Reshaping a minibinder against a peptidase MA-like protein

The target was a peptidase MA-like domain-containing protein from Pseudomonadota, possibly a single domain of it.

Target sequence: MKIIILFILIFQFSQVNADEIYNLIKIPNLEIYKLKNENNIRYLNAKGDFKIGVDDNITCNKTNQENLNTKFPTIERNIKRYNSKFLKKINLKYVVFCEGLFISNINTGGIPDNKNRTLILDINFNEKYFERMIHHEIFHMIQNSYEDDFNDQKFSLFNNSDFEYAECSTCSDRLNLDLYENTNGFLTEYSKSIPSEDMAEIFSFLMVNKNLIEEKIKNDSILNNKVNFIKLNISKIDENIL

The binder had 72 residues, arranged as two helices joined by a loop.

Starting design: SIIEEIIKELEEDLEEAEEMIKEIEGELKRVKEHGFPGSRDGIAWIINKTRLLKMLKILRKILKEMIAILKS

Backbone model:
Amino acid sequence: MKIIILFILIFQFSQVNADEIYNLIKIPNLEIYKLKNENNIRYLNAKGDFKIGVDDNITCNKTNQENLNTKFPTIERNIKRYNSKFLKKINLKYVVFCEGLFISNINTGGIPDNKNRTLILDINFNEKYFERMIHHEIFHMIQNSYEDDFNDQKFSLFNNSDFEYAECSTCSDRLNLDLYENTNGFLTEYSKSIPSEDMAEIFSFLMVNKNLIEEKIKNDSILNNKVNFIKLNISKIDENIL
Amino acid sequence: SIIEEIIKELEEDLEEAEEMIKEIEGELKRVKEHGFPGSRDGIAWIINKTRLLKMLKILRKILKEMIAILKS
């Protein structure tokens, strides 16, 4: 017991918080894919495979040009939903493409890197969720710039008093991204993970299928309150996004 | 004896370390099988769990060597 206790104490000093992780993201060998567009986003792609971040835990492969050219129209259509003024407010300037994005061998759709004004996207992320995932990641950049308006503790008060989120987004088995057929305050299982993911899921569905969400809230008062909260606070930033 | 008491304490620590390793490997496997869209806390959690797992495996090796020395 004593050695294991000392070990746990030593590990606490070695933990890395989210801000420290993003300070170590420096992607080598980026190529310009597209610079000129209406919203001033600069699109870049990985020219070589990379390992970056703490302990080289963030890995991704270079883009195949034909694959990127095939996927880009869908990506650009979704990113164009955000005008240049809004993108400046949320500190997003670069979109970086790579193939097979992993954190310690666990696949992720994207990395919202606020420090570098960059969204890193795995262009091979599961097609079922890919378009919505783009907006889900952009919401994390929105919230990072507007934490007081999208406050986790205040948002959690919409839920029934007997509900508890998990400690972190990946700490539980609440990982399913499919829309519930019959909602009960949440759009997906993943929405139940933490407040910020709950908000990101709502925002992402509002961006890709607003009419469906408007139908869901008719019989779901908790979800209705959450959706109205997201709509109100987004409109304070820019009335044309939702 | 004092040596026997030290061995017992080390064996208890080894058992706890092995239980923690198994739990962390299960947690990481669960997320690996699903993937996730991306989140700041989720990325940090994965990195810290991976670091903890590596450190625990080193501790496990050290505890096994200490026990073997004391039993020899």
């Amino acid at each position: 017991m004593k050695i294991i206790i000392l070990f746990i104490l030593i590990f606490q000093f070695s933990q890395v918080n989210a801000d420290e992780i993003y300070n170590l993201i420096k992607i080598p060998n980026l190529e310009i894919y597209k610079l000129k567009n209406e919203n001033n986003i600069r699109y870049l792609n990985a020219k070589g495979d990379f390992k970056i971040g703490v302990d080289d835990n963030i890995t991704c492969n270079k883009t195949n040009q034909e694959n990127l050219n095939t996927k880009f129209p869908t990506i650009e259509r979704n990113i164009k939903r955000y005008n240049s003024k809004f993108l400046k407010k949320i500190n997003l300037k670069y979109v970086v493409f790579c193939e097979g994005l992993f954190i310690s061998n666990i696949n992720t759709g994207g990395i919202p890197d606020n420090k570098n004004r960059t969204l890193i996207l795995d262009i091979n992320f599961n097609e079922k969720y890919f378009e919505r995932m783009i907006h889900h990641e952009i919401f994390h950049m929105i919230q990072n710039s507007y934490e007081d308006d999208f406050n986790d503790q205040k948002f959690s008060l919409f839920n029934n008093s007997d509900f508890e989120y998990a400690e972190c987004s990946t700490c539980s088995d609440r990982l399913n991204l499919d829309l519930y057929e019959n909602t009960n305050g949440f759009l997906t299982e993943y929405s139940k993970s933490i407040p910020s993911e709950d908000m990101a899921e709502i925002f992402s569905f509002l961006m890709v299928n607003k009419n469906l969400i408007e139908e869901k809230i008719k019989n779901d008062s908790i979800l209705n309150n959450k959706v109205n909260f997201i709509k109100l606070n987004i409109s304070k930033i820019d009335e044309n996004i939702l | 004896s004092i040596i026997e008491e030290i061995i017992k304490e080390l064996e208890e620590d080894l058992e706890e370390a092995e239980e923690m390793i198994k739990e962390i490997e299960g947690e990481l496997k669960r997320v690996k099988e699903h993937g996730f869209p991306g989140s700041r806390d989720g990325i940090a959690w994965i990195i810290n769990k991976t670091r903890l797992l590596k450190m625990l495996k080193i501790l496990r090796k050290i505890l096994k060597e200490m026990i073997a020395i004391l039993k020899s």

The site ran from the target's N-terminal helix, bearing I4, F7 and F11, to its loops around T108 and T170 and the nearby helical residues H136 and H140. Every structure and outcome here was computed rather than measured. Each variant was made from, and compared with, the best binder so far, called the working design.

The first variant was R30L/G42N. R30, in the binder's first helix, hydrogen-bonded to the backbone of the target's T170 and S172, while the backbone of G42, in the second helix, bonded to the target's S169. Here the substitutions sharply lowered predicted binding, and no reliable pose emerged. Leucine cannot make arginine's side-chain bonds, and asparagine may have crowded a close approach, but their effects could not be separated.

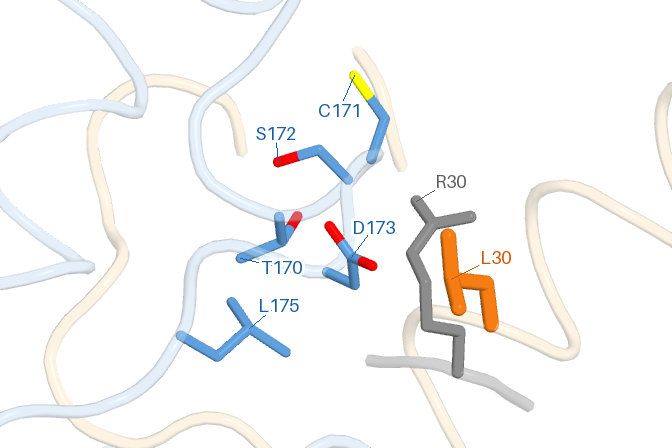
R30L near the target's T170, S172 and D173, with the old side chain gray, the new one orange and target residues blue. Each close-up shows one of several predicted models, with close polar atoms joined by dashes; the text follows the consensus of the predictions, so the two can differ.

W45H changed a second-helix tryptophan that lay against the target's C168, T170 and C171. The variant was predicted to bind more strongly and became the working design. Histidine kept the cysteine contacts but left T170, and the binder's E27 now reached C171. A smaller, more polar ring may have fitted more easily beside this target loop.

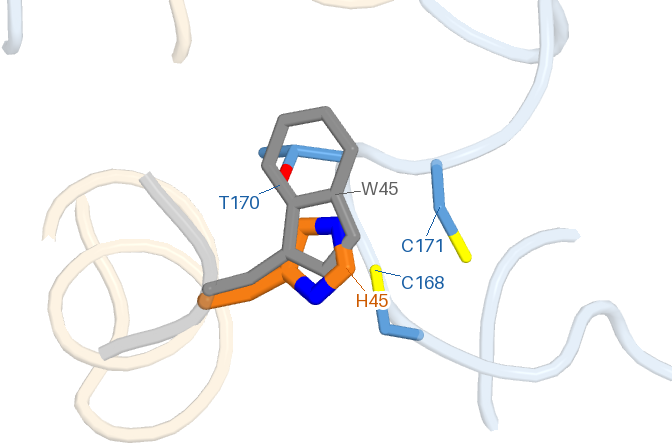
W45H with the target's C168, T170 and C171.

G38F/L59I altered a loop glycine, whose backbone had bonded to the target's T108, E137 and H140 in the starting model, and a second-helix leucine resting on the target's F7. Predicted binding worsened greatly, leaving no trustworthy pose. A phenyl ring could be hard to accommodate where the backbone came so close, though the isoleucine may also have contributed.

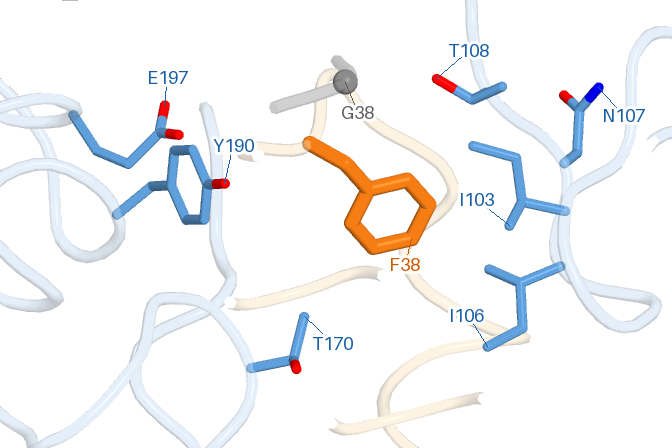
G38F with the target's T108, Y190 and E197.

Next came F36W/R40L. In the binder's loop, F36 touched the target's I106, N107, T108 and T170 and made backbone hydrogen bonds along that 107–109 stretch. R40, early in the second helix, formed a salt bridge with the target's D19 and leaned on Y22. Predicted affinity fell far below that of the working design. Tryptophan reached the target's I103 and Y190 but lost N107, while leucine kept Y22 without the salt bridge. The larger ring may have displaced the loop, although neither substitution was isolated.

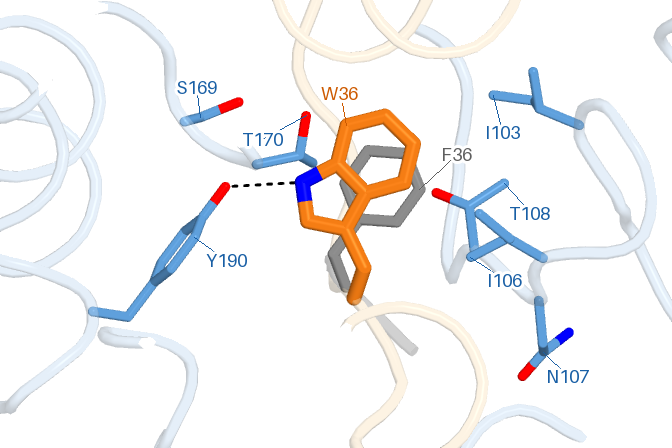
F36W with the target's I103, I106, T108 and Y190.

F36Y added only a hydroxyl to that same phenylalanine between the target's T108 and T170. Judged against the working design, it gave far weaker predicted binding, with no dependable pose. The space may have offered the hydroxyl neither room nor a suitable hydrogen-bond partner.

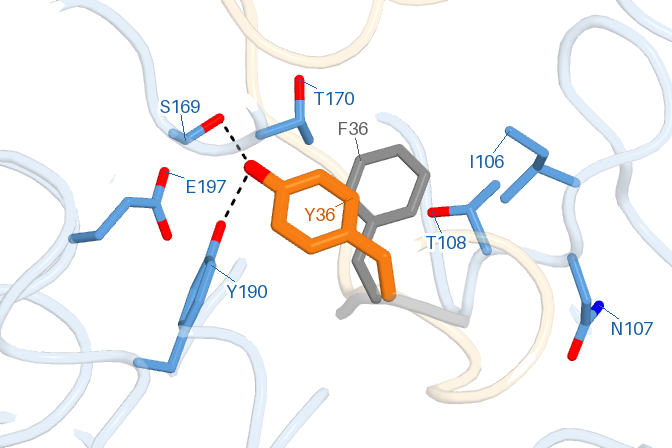
F36Y with the target's T108, T170 and Y190.

E27F replaced a first-helix glutamate that touched the target's C171. Here the substitution cut predicted binding severely, and the binder could not be placed with confidence. A rigid aromatic ring was perhaps too bulky or too nonpolar for this spot.

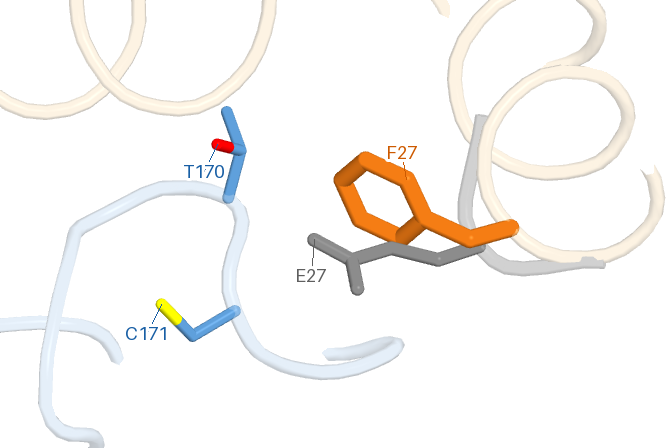
E27F beside the target's T170 and C171.

F36Y/G42R changed both the loop phenylalanine and the glycine bonded to the target's S169. The variant was predicted to bind much less strongly, again without a reliable pose. Since tyrosine alone had already done as much, this said little about the arginine.

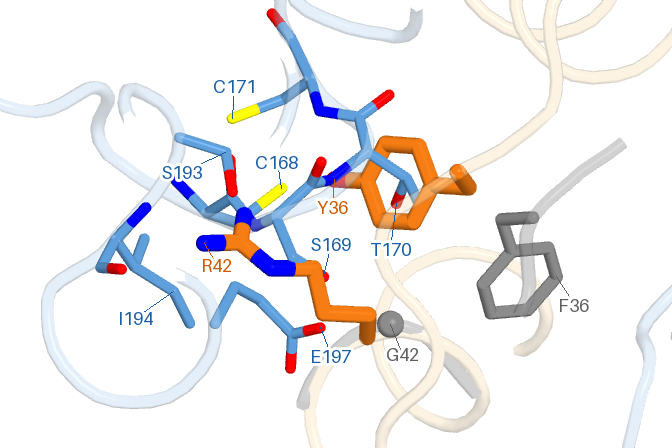
F36Y/G42R laid onto the earlier design's pose, with the target's C168, S169, T170 and E197.

E27Q/G35A removed the charge beside the target's C171 and added a methyl group to a loop glycine that only grazed the target's N107. Predicted binding improved, and the pair entered the working design. Glutamine hardly reached C171, but alanine nestled against the target's F125 and Y129. The binder's R30 gained a salt bridge to the target's D173, while F36 gave up its I106 contact and its backbone bond to N107. Covering the aromatic patch plausibly helped, though the glutamine could share the credit.

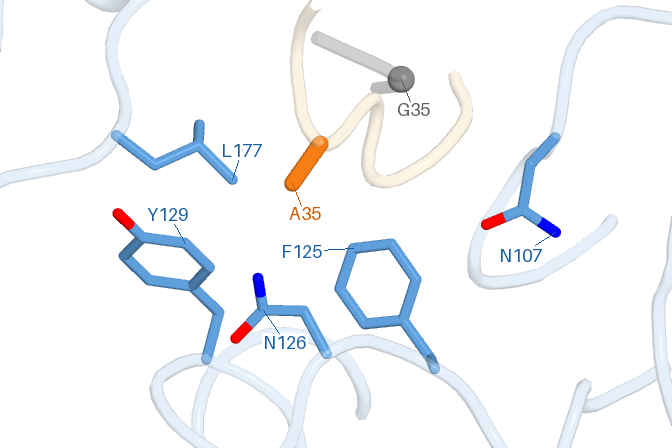
G35A with the target's N107, F125 and Y129.

E12M replaced a first-helix glutamate that formed a salt bridge with the target's K2. Predicted affinity stayed about the same, so the working design stood. Methionine found no lasting partner, suggesting that this charge pair at the edge of the interface contributed little.

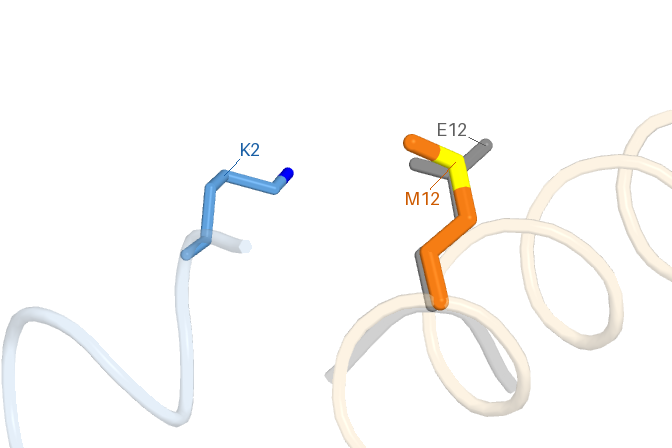
E12M near the target's K2.

F36R/R51E put a charge on the loop position contacting the target's T108 and T170, and reversed that of a second-helix arginine paired with the target's D55. Against the working design, predicted binding was greatly diminished and no credible pose remained. Burying an arginine and setting glutamate beside aspartate could each be costly, so either might have been responsible.

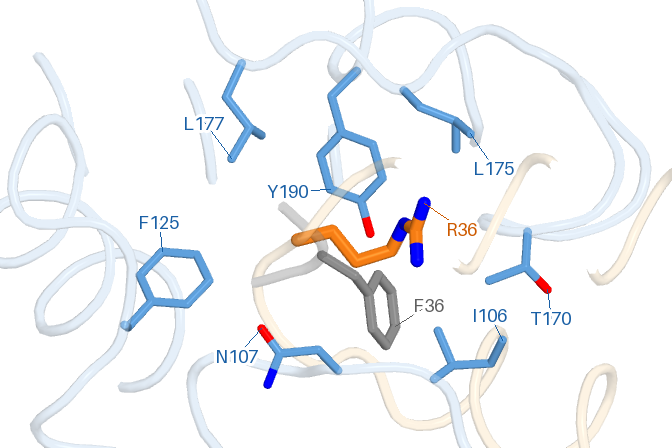
F36R with the target's T170, L175, L177 and Y190.

R40E reversed the charge of the arginine that bridged to the target's D19, lay on Y22 and now also hydrogen-bonded to N114. Here predicted binding stayed roughly level, and the substitution was not kept. Glutamate retained the Y22 contact but sat near the like-charged D19. The contacts did not explain this tolerance, though it suggested that the salt bridge was dispensable.

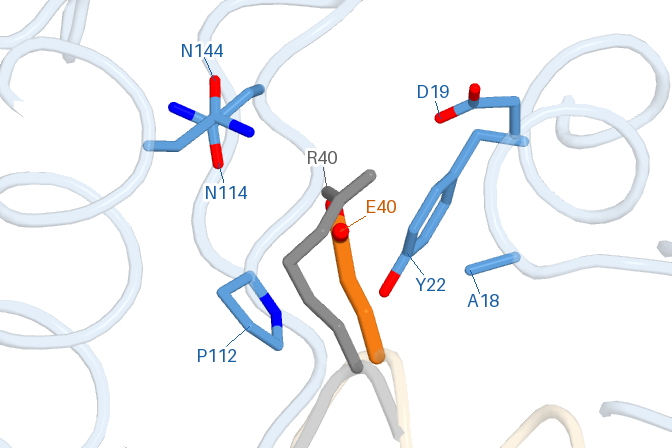
R40E with the target's D19, Y22 and N114.

F36L exchanged the ring lying on the target's T108 and T170 for a branched aliphatic chain. The variant was predicted to bind less strongly. Leucine kept the backbone bond to the target's G109 but packed against L175 and Y190 instead, and the binder's neighboring P37 lost its backbone bonds to G109 and G110. Hydrophobicity alone apparently did not hold the loop as the phenyl ring had.

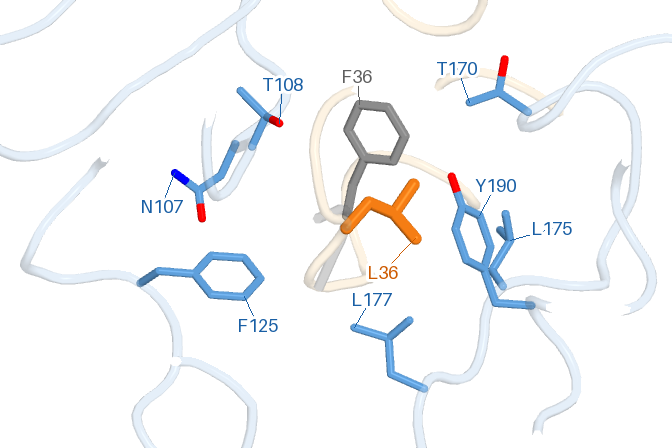
F36L with the target's T108, T170, L175 and Y190.

K29Q/A44V changed a first-helix lysine with no persistent target contact and a second-helix alanine touching the target's A18. Predicted binding improved, and both substitutions were carried forward. Glutamine also had no steady partner, whereas valine reached the target's I21 as well as A18. The binder's F36 gained contact with the target's Y190, and R40 traded its D19 salt bridge for a bond to the backbone of P112. Fuller hydrophobic packing by valine was the likelier cause, though it was not tested alone.

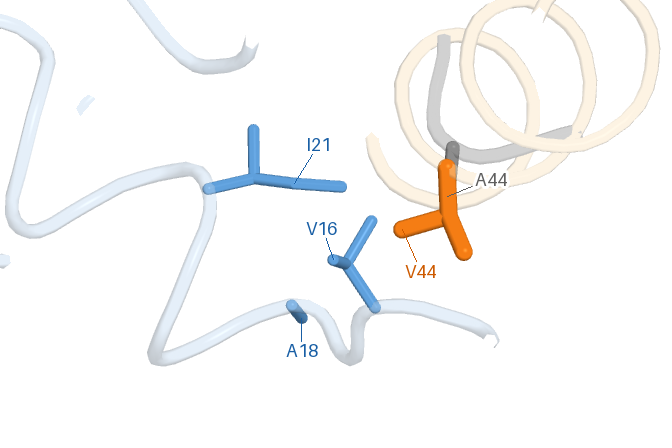
A44V with the target's V16, A18 and I21.

V31I/V44A enlarged a first-helix valine lying against the target's I106, T170 and L175, and undid the valine beside A18 and I21. Predicted affinity dropped relative to the working design. Isoleucine lost the L175 contact and alanine lost I21. This fitted a benefit from valine at 44, but the change at 31 could also have accounted for the decline.

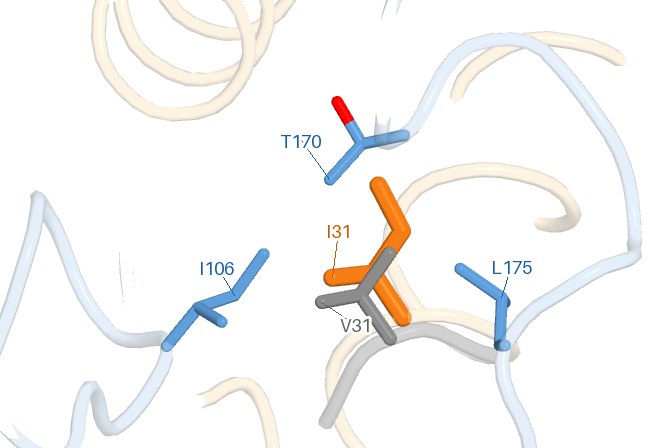
V31I with the target's I106, T170 and L175.

E19K reversed a first-helix charge that had no regular contact with the target. Judged against the working design, it left predicted binding essentially unchanged and was not adopted. Lysine found no partner either, as might be expected away from the interface.

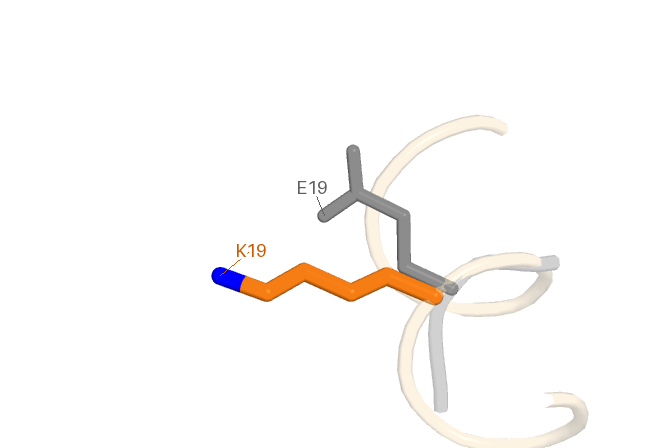
E19K, with no target residue close enough to be drawn.

F36S put a small polar residue in place of the ring now touching the target's T108, T170 and Y190. Here the substitution lowered predicted binding. Serine preserved the backbone bond to the target's G109 but none of the packing, which suggested that the side chain's fit mattered alongside the backbone pairing.

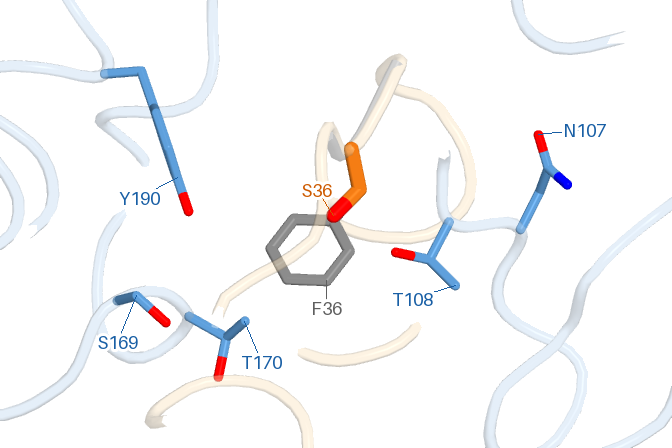
F36S with the target's T108, T170 and Y190.

The best design overall carried E27Q, K29Q, G35A, A44V and W45H. It had a confidently modelled interface and was predicted to bind far better than the starting design.

Final design: SIIEEIIKELEEDLEEAEEMIKEIEGQLQRVKEHAFPGSRDGIVHIINKTRLLKMLKILRKILKEMIAILKS

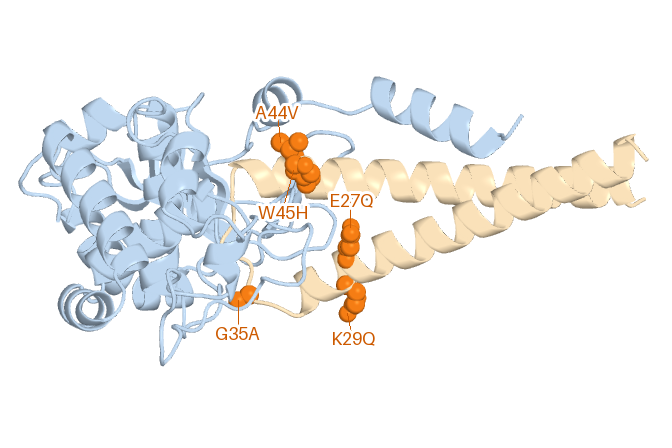
The final complex, with the target pale blue, the binder pale orange and side chains that differ from the start as orange spheres.

For this target, the predictions favored a closely fitted binder loop, with the backbones of F36 and P37 bonded to the target's G109 and G110. Position 36 wanted phenylalanine against the target's T108, T170 and Y190: tyrosine, leucine and serine each fared worse alone, as did tryptophan and arginine in pairs. Histidine was preferred to tryptophan at 45, beside the target's C168. With less certainty, because they arrived in pairs, the predictions favored alanine at 35 against the target's F125 and Y129, valine at 44 against A18 and I21, and glutamine at 27.

The modelled interface also rested on the binder's I43, I46 and I47 around the target's I103, and on L52, M55, L56 and L59 along its F7 and F11 patch, although none was varied alone. The predictions argued against phenylalanine at 27 and, more tentatively, for keeping the binder's G38, G42, R30, V31 and R51. Changing the charge at binder positions 12, 19 or 40 made little predicted difference.